# Fitting a nanobody to an OmpA-like domain

How can one binder cover exposed aromatic rings while satisfying the charges and backbone groups beside them? That is the problem posed by this site on an OmpA-like domain-containing protein from Elusimicrobiota.

Target: MKLRTFLLFLCSAALFACASSQKNDEDIPRPAKRDPVIDEQAKKNEKLYNQSEARMAKTLRLPAITYEFDSIRPPEYAYPFLDKVANVMKDKPSLHLIVEGHTDVLGTAEYNYWLGASRAAAMKAYLVSRGVNAERIRIHSYGKDRPLTLDNSSDGRRTNRRVEFSFTTRQWNSIY

Starting nanobody: EVQLVESGGGLVQAGGSLRLSCVASGIDVRKRNLAWYRQPPGNERDWVATIDDDLIGYADSVKGRFTVSRDNAKNTLYLQMNSLEPEDTATYYCWDVRNDIWGQGTLVTVSS

Modelled complex:
């Protein structure tokens, strides 16, 4: 039941691409161009990047996993979700996963950057143990810098303690 | 009620070592996210180290010199500080992240 529902979410990837077209282009930063031009592998990757940019990268946002406290290890309820993510990735080799760690406001910026990175790394480690190639999973931490809410109550802090997941077809194993 | 009590601070010469203790009551250190912070004179508190289950993190400024550990029988968190530098001079605090409870602190002074 949940696995079939999860697969249907993947079939709606085009819908998220359309929804994400709402990006505000008033403040679009100029894309950084990758230019050490002398590297033949970099040239191939630049060409593929330009094609993907012209065609609009397809990205599907998945449900976030929230944490009760400053724990690092995935909460127990996350494991069935992670198993589904792993199975989908094994079935569709073109998918890559972005895993982004977030924290609440308590503690310093350095601590929270480490905590978010550790949460994202723990999710990746589990997915790798389930058979997903590590190079298809990129992790990042925002620490406390990207809150979903500025509400400082216990409920607001719980909302911010999360790991976010996105599928994408963009390749990023790289040149470097 | 949760209490954290730090001890082991003192005056030490640069290059020396100290071990700080944080004795907990009202919580079980085995499963708790506990952190060491320090406050240099006239400055904000800085993160030093954290232990959560078997996962340990260190601030870049102390990696390789400081080691955090626990003694579950004594319900105590330790911070072993080696190769101390004058920049390590601070009041050191133990923090129970879940309850947002701090100890009273223990002063470490590193002389050159």
């Amino acid at each position: 039941m949940k696995l079939r529902t999860f697969l249907l979410f993947l079939c709606s990837a085009a819908l998220f691409a359309c929804a994400s077209s709402q990006k505000n282009d008033e403040d679009i930063p100029r894309p950084a161009k990758r230019d050490p031009v002398i590297d033949e592998q970099a040239k191939k990757n630049e060409k593929l990047y330009n094609q993907s940019e012209a065609r609009m990268a397809k990205t599907l946002r998945l449900p976030a996993i929230t944490y009760e406290f400053d724990s690092i290890r995935p909460p127990e309820y996350a494991y069935p979700f992670l198993d589904k993510v792993a199975n989908v990735m094994k079935d569709k080799p073109s998918l890559h996963l972005i895993v982004e760690g977030h924290t609440d406001v308590l503690g310093t910026a350095e601590y929270n950057y480490w905590l978010g990175a550790s949460r994202a790394a723990a999710m990746k480690a589990y997915l790798v143990s389930r058979g997903v190639n590590a190079e298809r999973i990129r992790i990042h931490s925002y620490g406390k810098d990207r809150p979903l809410t500025l509400d400082n109550s216990s409920d607001g802090r719980r909302t911010n303690r999360r790991v976010e997941f996105s599928f994408t077809t963009r390749q990023w194993n790289s040149i470097y | 009620e949760v209490q954290l009590v730090e001890s082991g601070g003192g005056l030490v010469q640069a290059g020396g070592s100290l071990r700080l203790s944080c004795v907990a009551s009202g919580i079980d250190v085995r499963k708790r996210n506990l952190a060491w912070y320090r406050q240099p004179p006239g400055n904000e508190r800085d993160w030093v180290a954290t232990i959560d289950d078997d996962l340990i993190g260190y601030a870049d400024s102390v990696k390789g010199r400081f080691t955090v550990s626990r003694d579950n029988a004594k319900n105590t968190l330790y911070l072993q500080m080696n190769s101390l530098e004058p920049e390590d001079t601070a009041t050191y605090y133990c923090w129970d992240v879940r309850n947002d409870i701090w100890g009273q602190g223990t002063l470490v002074t590193v002389s050159s």

Numbering runs sequentially along each chain, without an antibody scheme. The target offers a helix bearing E110, Y111 and W114, one loop spanning F69 to R73, and another spanning L106 to T108. All structures, gains and losses here are computed rather than measured. Each trial mutates the incumbent, the best nanobody so far.

## Trial 1

Q: What does R98M do in CDR3?

A: It ranks worse. Binder R98 lies against target F69, and methionine leaves no reliably modelled complex. Arginine's flat, charged tip may suit the ring better than a thioether does.

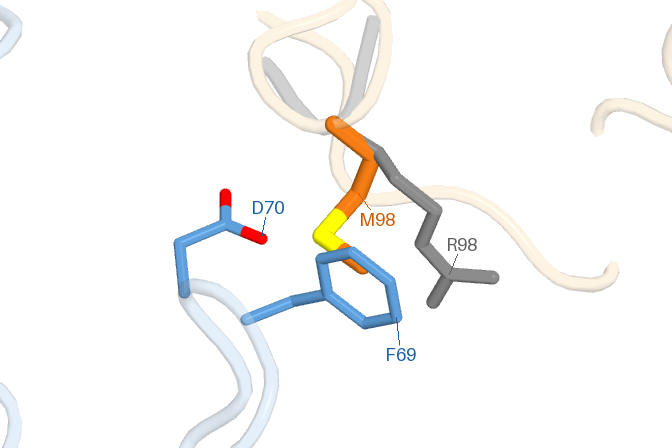
R98M overlaid on the incumbent's pose near target F69 and D70, with the old side chain gray, the new orange and target residues blue. Here and below, any dashes link polar atoms that lie close in one sampled model; the text counts only contacts that most of the models share.

## Trial 2

Q: How does D53K+I56F fare in CDR2?

A: It brings a large predicted loss. Binder D53 forms a salt bridge with target R73, while binder I56 grazes target W114. Lysine plausibly turns attraction into repulsion, but the variant's placement is uncertain and neither mutation is tested alone.

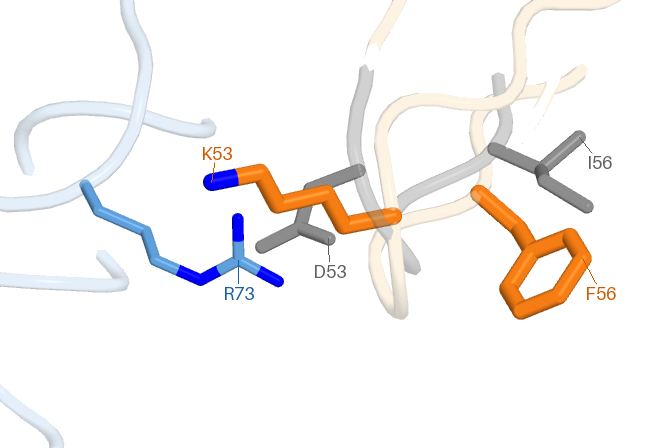
D53K+I56F with target R73.

## Trial 3

Q: What follows from N33Y+T50V?

A: The variant is predicted to bind far worse. In CDR1, N33 hydrogen-bonds to the side chain and backbone of target D70; in CDR2, T50 meets target Y111 and W114. No dependable pose emerges. Tyrosine may be too long to preserve those bonds, though valine could share the blame.

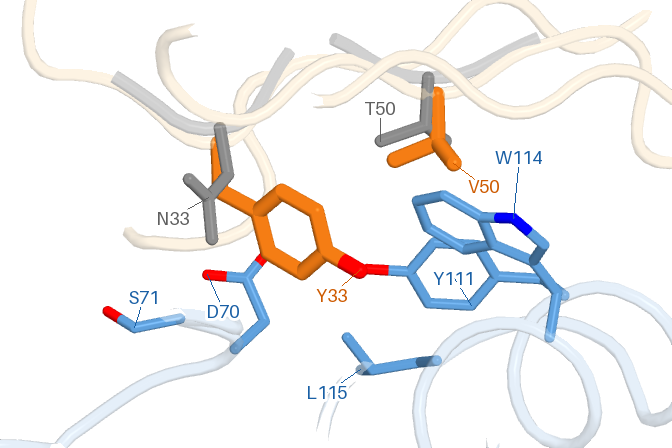
N33Y+T50V overlaid near target D70, S71, Y111, W114 and L115.

## Trial 4

Q: What is the effect of D100Y in CDR3?

A: It ranks far worse. Binder D100 only brushes target L106, yet the tyrosine variant cannot be placed with confidence. So faint a contact does not explain the loss.

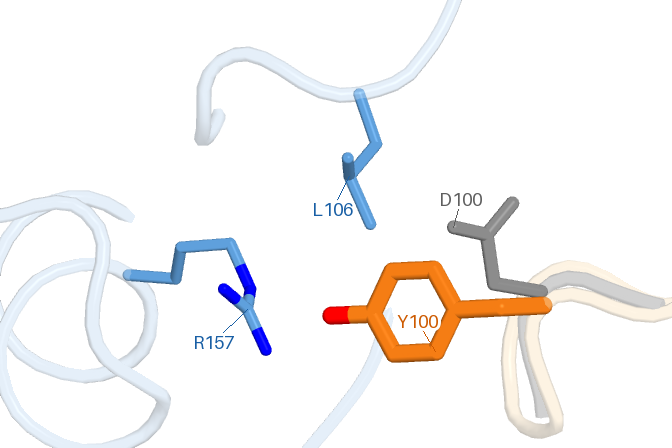
D100Y overlaid near target L106 and R157.

## Trial 5

Q: How does R98W compare with the incumbent?

A: Binding is much less likely, by the model. Tryptophan could in principle stack on target F69, but no convincing arrangement appears. With methionine also losing, arginine's charge or shape seems to matter.

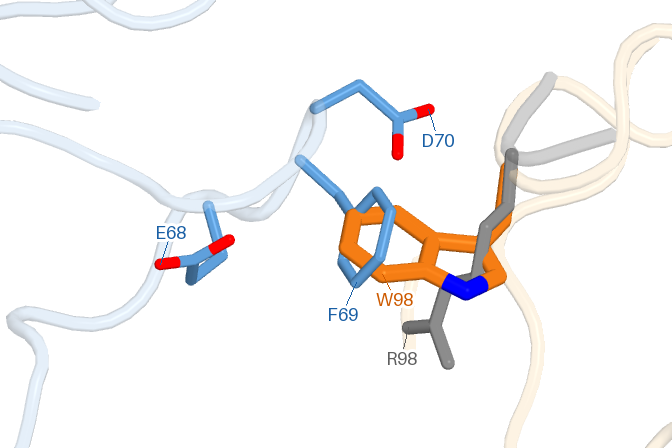
R98W overlaid near target E68, F69 and D70.

## Trial 6

Q: What happens with D52E+D100G?

A: The pair is predicted to be very harmful. Binder D52 touches target I72 and hydrogen-bonds to its backbone. Glutamate might displace that bond, and glycine might loosen CDR3 near target L106, but without a trustworthy pose both are guesses.

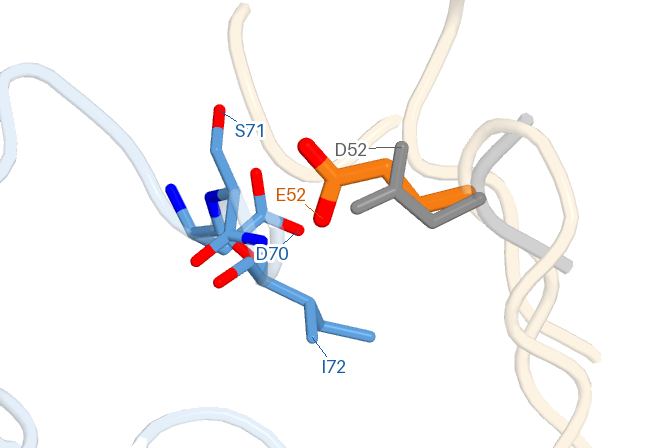
D52E overlaid near target D70, S71 and I72.

## Trial 7

Q: Where does D52F+D54E rank?

A: It ranks worse, with its placement unresolved. Phenylalanine's side chain cannot hydrogen-bond to target I72, which may account for the loss. Binder D54 only skims target R73, but its mutation could contribute.

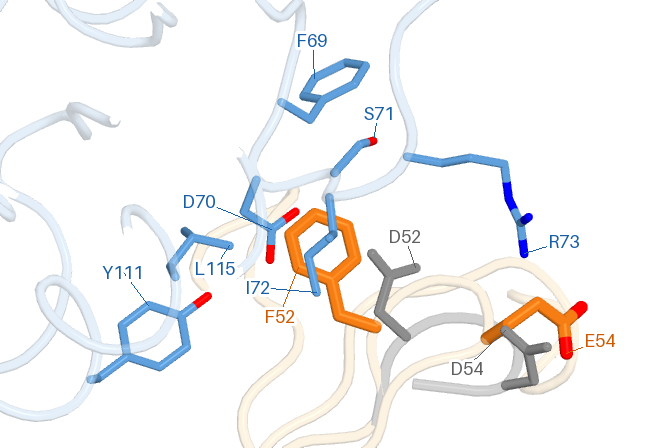
D52F+D54E overlaid near target F69, D70, S71, I72, R73, Y111 and L115.

## Trial 8

Q: What comes of T50A+V97T?

A: A large predicted gain makes this the incumbent. Binder A50 still rests on target Y111 and W114, and binder T97 on target D70. Alanine may let the rings settle closer, while threonine may be a better neighbour for a carboxylate. The contacts cannot tell us which matters.

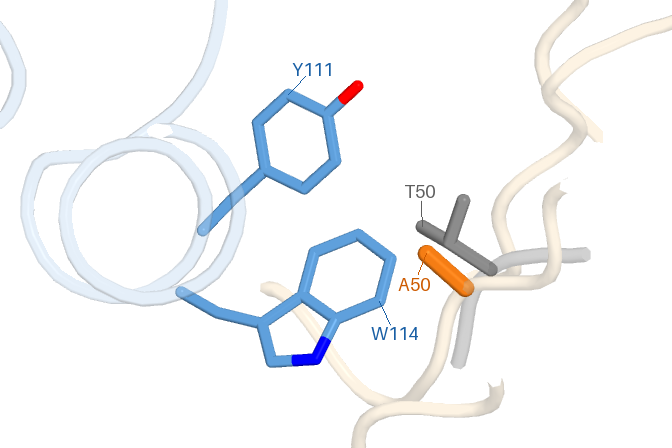
T50A with target Y111 and W114.

## Trial 9

Q: How does the design respond to A50F+D100F?

A: It is predicted to bind far worse and has no well-defined pose. Phenylalanine could crowd target Y111 and W114 where alanine fits. However, a ring at binder position 100 already loses by itself in trial 4.

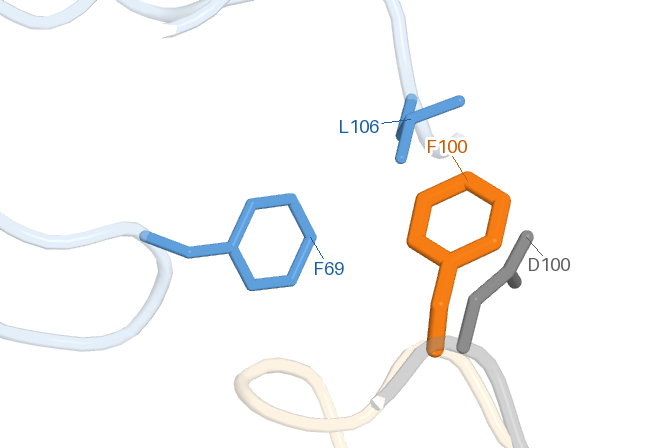
D100F overlaid near target F69 and L106.

## Trial 10

Q: What does W95N change in CDR3?

A: The predicted loss is large. Binder W95 spans target L106, G107 and Y111, bridging loop and helix. Asparagine is probably too small to cover that surface, and the modelled complex becomes unreliable.

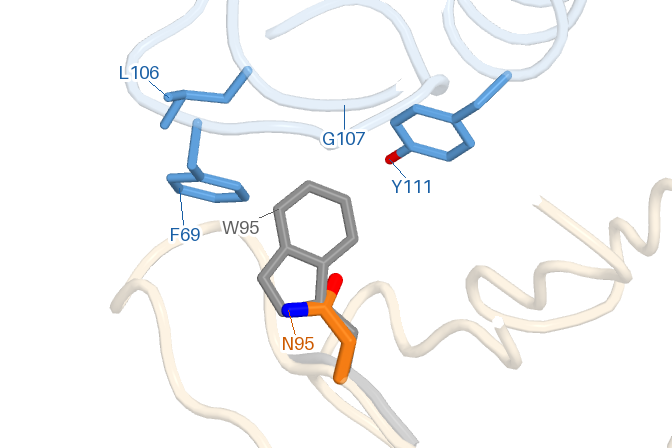
W95N with target F69, L106, G107 and Y111.

## Trial 11

Q: How does T97P fare?

A: It ranks better and is carried forward. Proline keeps the contact with target D70, and binder D100 now sits against target L106. Proline's restricted backbone may hold CDR3 in a suitable shape; a hydroxyl seems unnecessary here.

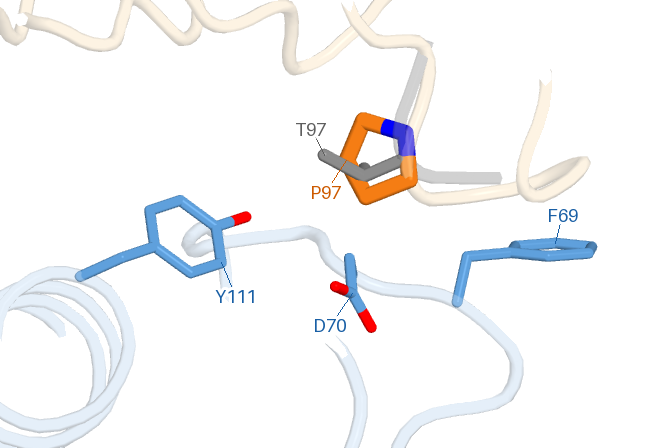
T97P with target F69, D70 and Y111.

## Trial 12

Q: What results from G57S+W95F?

A: The variant is far less likely to bind, by the model, and its orientation is uncertain. Phenylalanine may cover target L106, G107 and Y111 less fully than tryptophan. Serine, adding bulk where binder G57 just reaches target W114, could also be responsible.

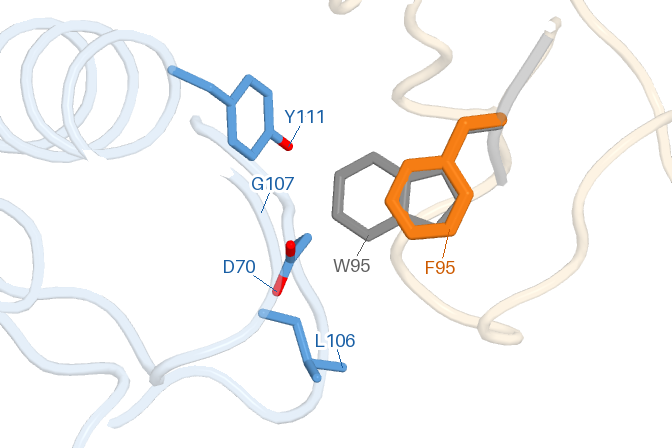
W95F overlaid near target D70, L106, G107 and Y111.

## Trial 13

Q: What about D100L?

A: It ranks far worse. Leucine contacts target L106 just as aspartate does, so the contacts leave this unexplained. Since every replacement tried here accompanies a loss, aspartate may support the loop's shape or charge balance.

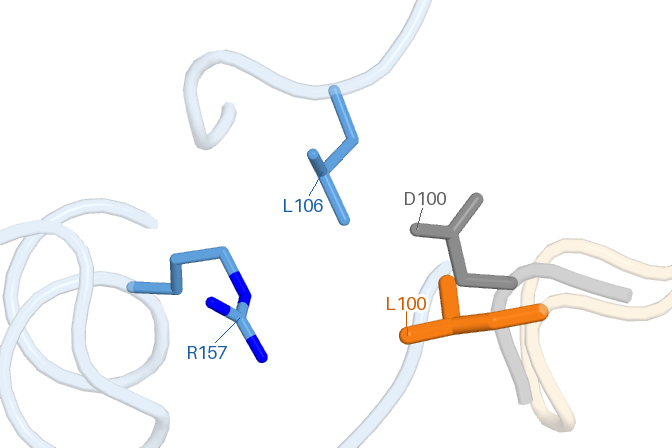
D100L with target L106 and R157.

## Trial 14

Q: What does G57H do in CDR2?

A: It is predicted to be very harmful, leaving no credible pose. There may be little room for a side chain beside target W114, or the binder's backbone may need glycine's flexibility. Either reading also fits trial 12.

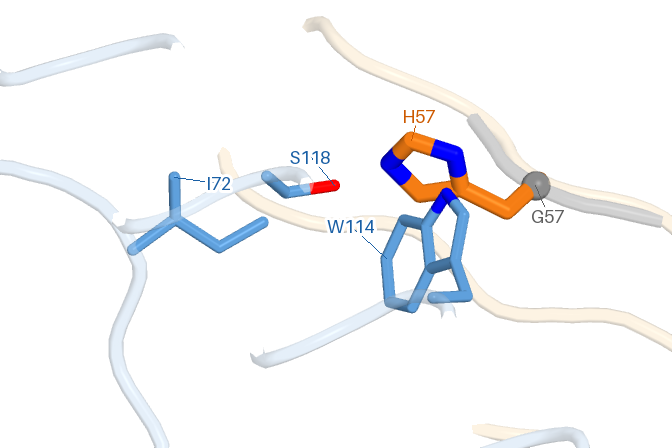
G57H overlaid near target I72, W114 and S118.

## Trial 15

Q: How does D52Q compare?

A: It is predicted to bind better and becomes the incumbent. Glutamine keeps the contact and backbone hydrogen bond with target I72, adds a bond to the backbone of target D70, and touches target S71. Binder N33 also regains a hydrogen bond to target D70. A neutral amide that both donates and accepts hydrogen bonds plausibly suits this loop better than aspartate, glutamate or phenylalanine.

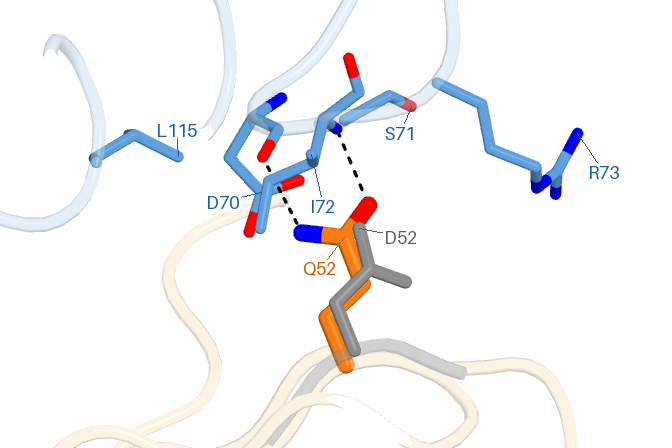
D52Q with target D70, S71, I72, R73 and L115.

## What this target wants

The best design carries T50A+D52Q+V97P, with position 97 reached by way of threonine. It ranks far better than the start, and its interface is confidently predicted.

Final nanobody: EVQLVESGGGLVQAGGSLRLSCVASGIDVRKRNLAWYRQPPGNERDWVAAIQDDLIGYADSVKGRFTVSRDNAKNTLYLQMNSLEPEDTATYYCWDPRNDIWGQGTLVTVSS

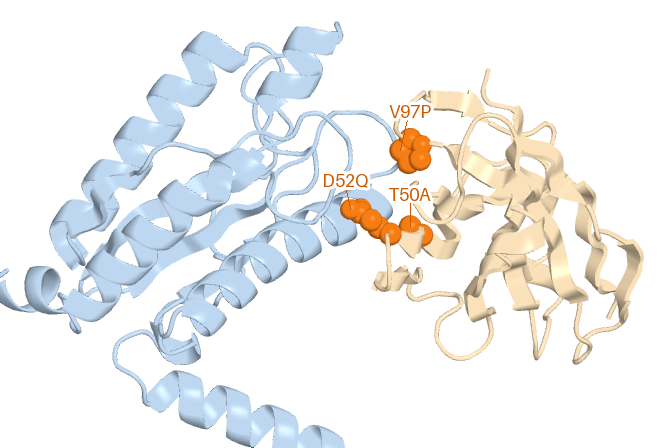
The final complex, with the target pale blue, the binder pale orange and side chains that differ from the start as orange spheres.

Against the target's helix and adjoining loop, the predictions favor a broad tryptophan at binder position 95 and glycine at 57. Alanine appears to suit 50, although its gain comes in a pair. Framework Y37 and W47, never varied, meet target T108 and the helix respectively.

Along the target's other loop, they favor polar partners: binder Q52 for the backbone and R98 for target F69. On evidence from paired mutations, they also favor binder N33 for target D70 and binder D53 for target R73. In CDR3, proline is preferred at 97 and aspartate at 100.

The predictions argue against bulk at binder positions 57 and probably 50, shrinking 95, and perhaps reversing the charge at 53. They also disfavor hydrophobic replacements at 98 and 100, even though both face hydrophobic target residues.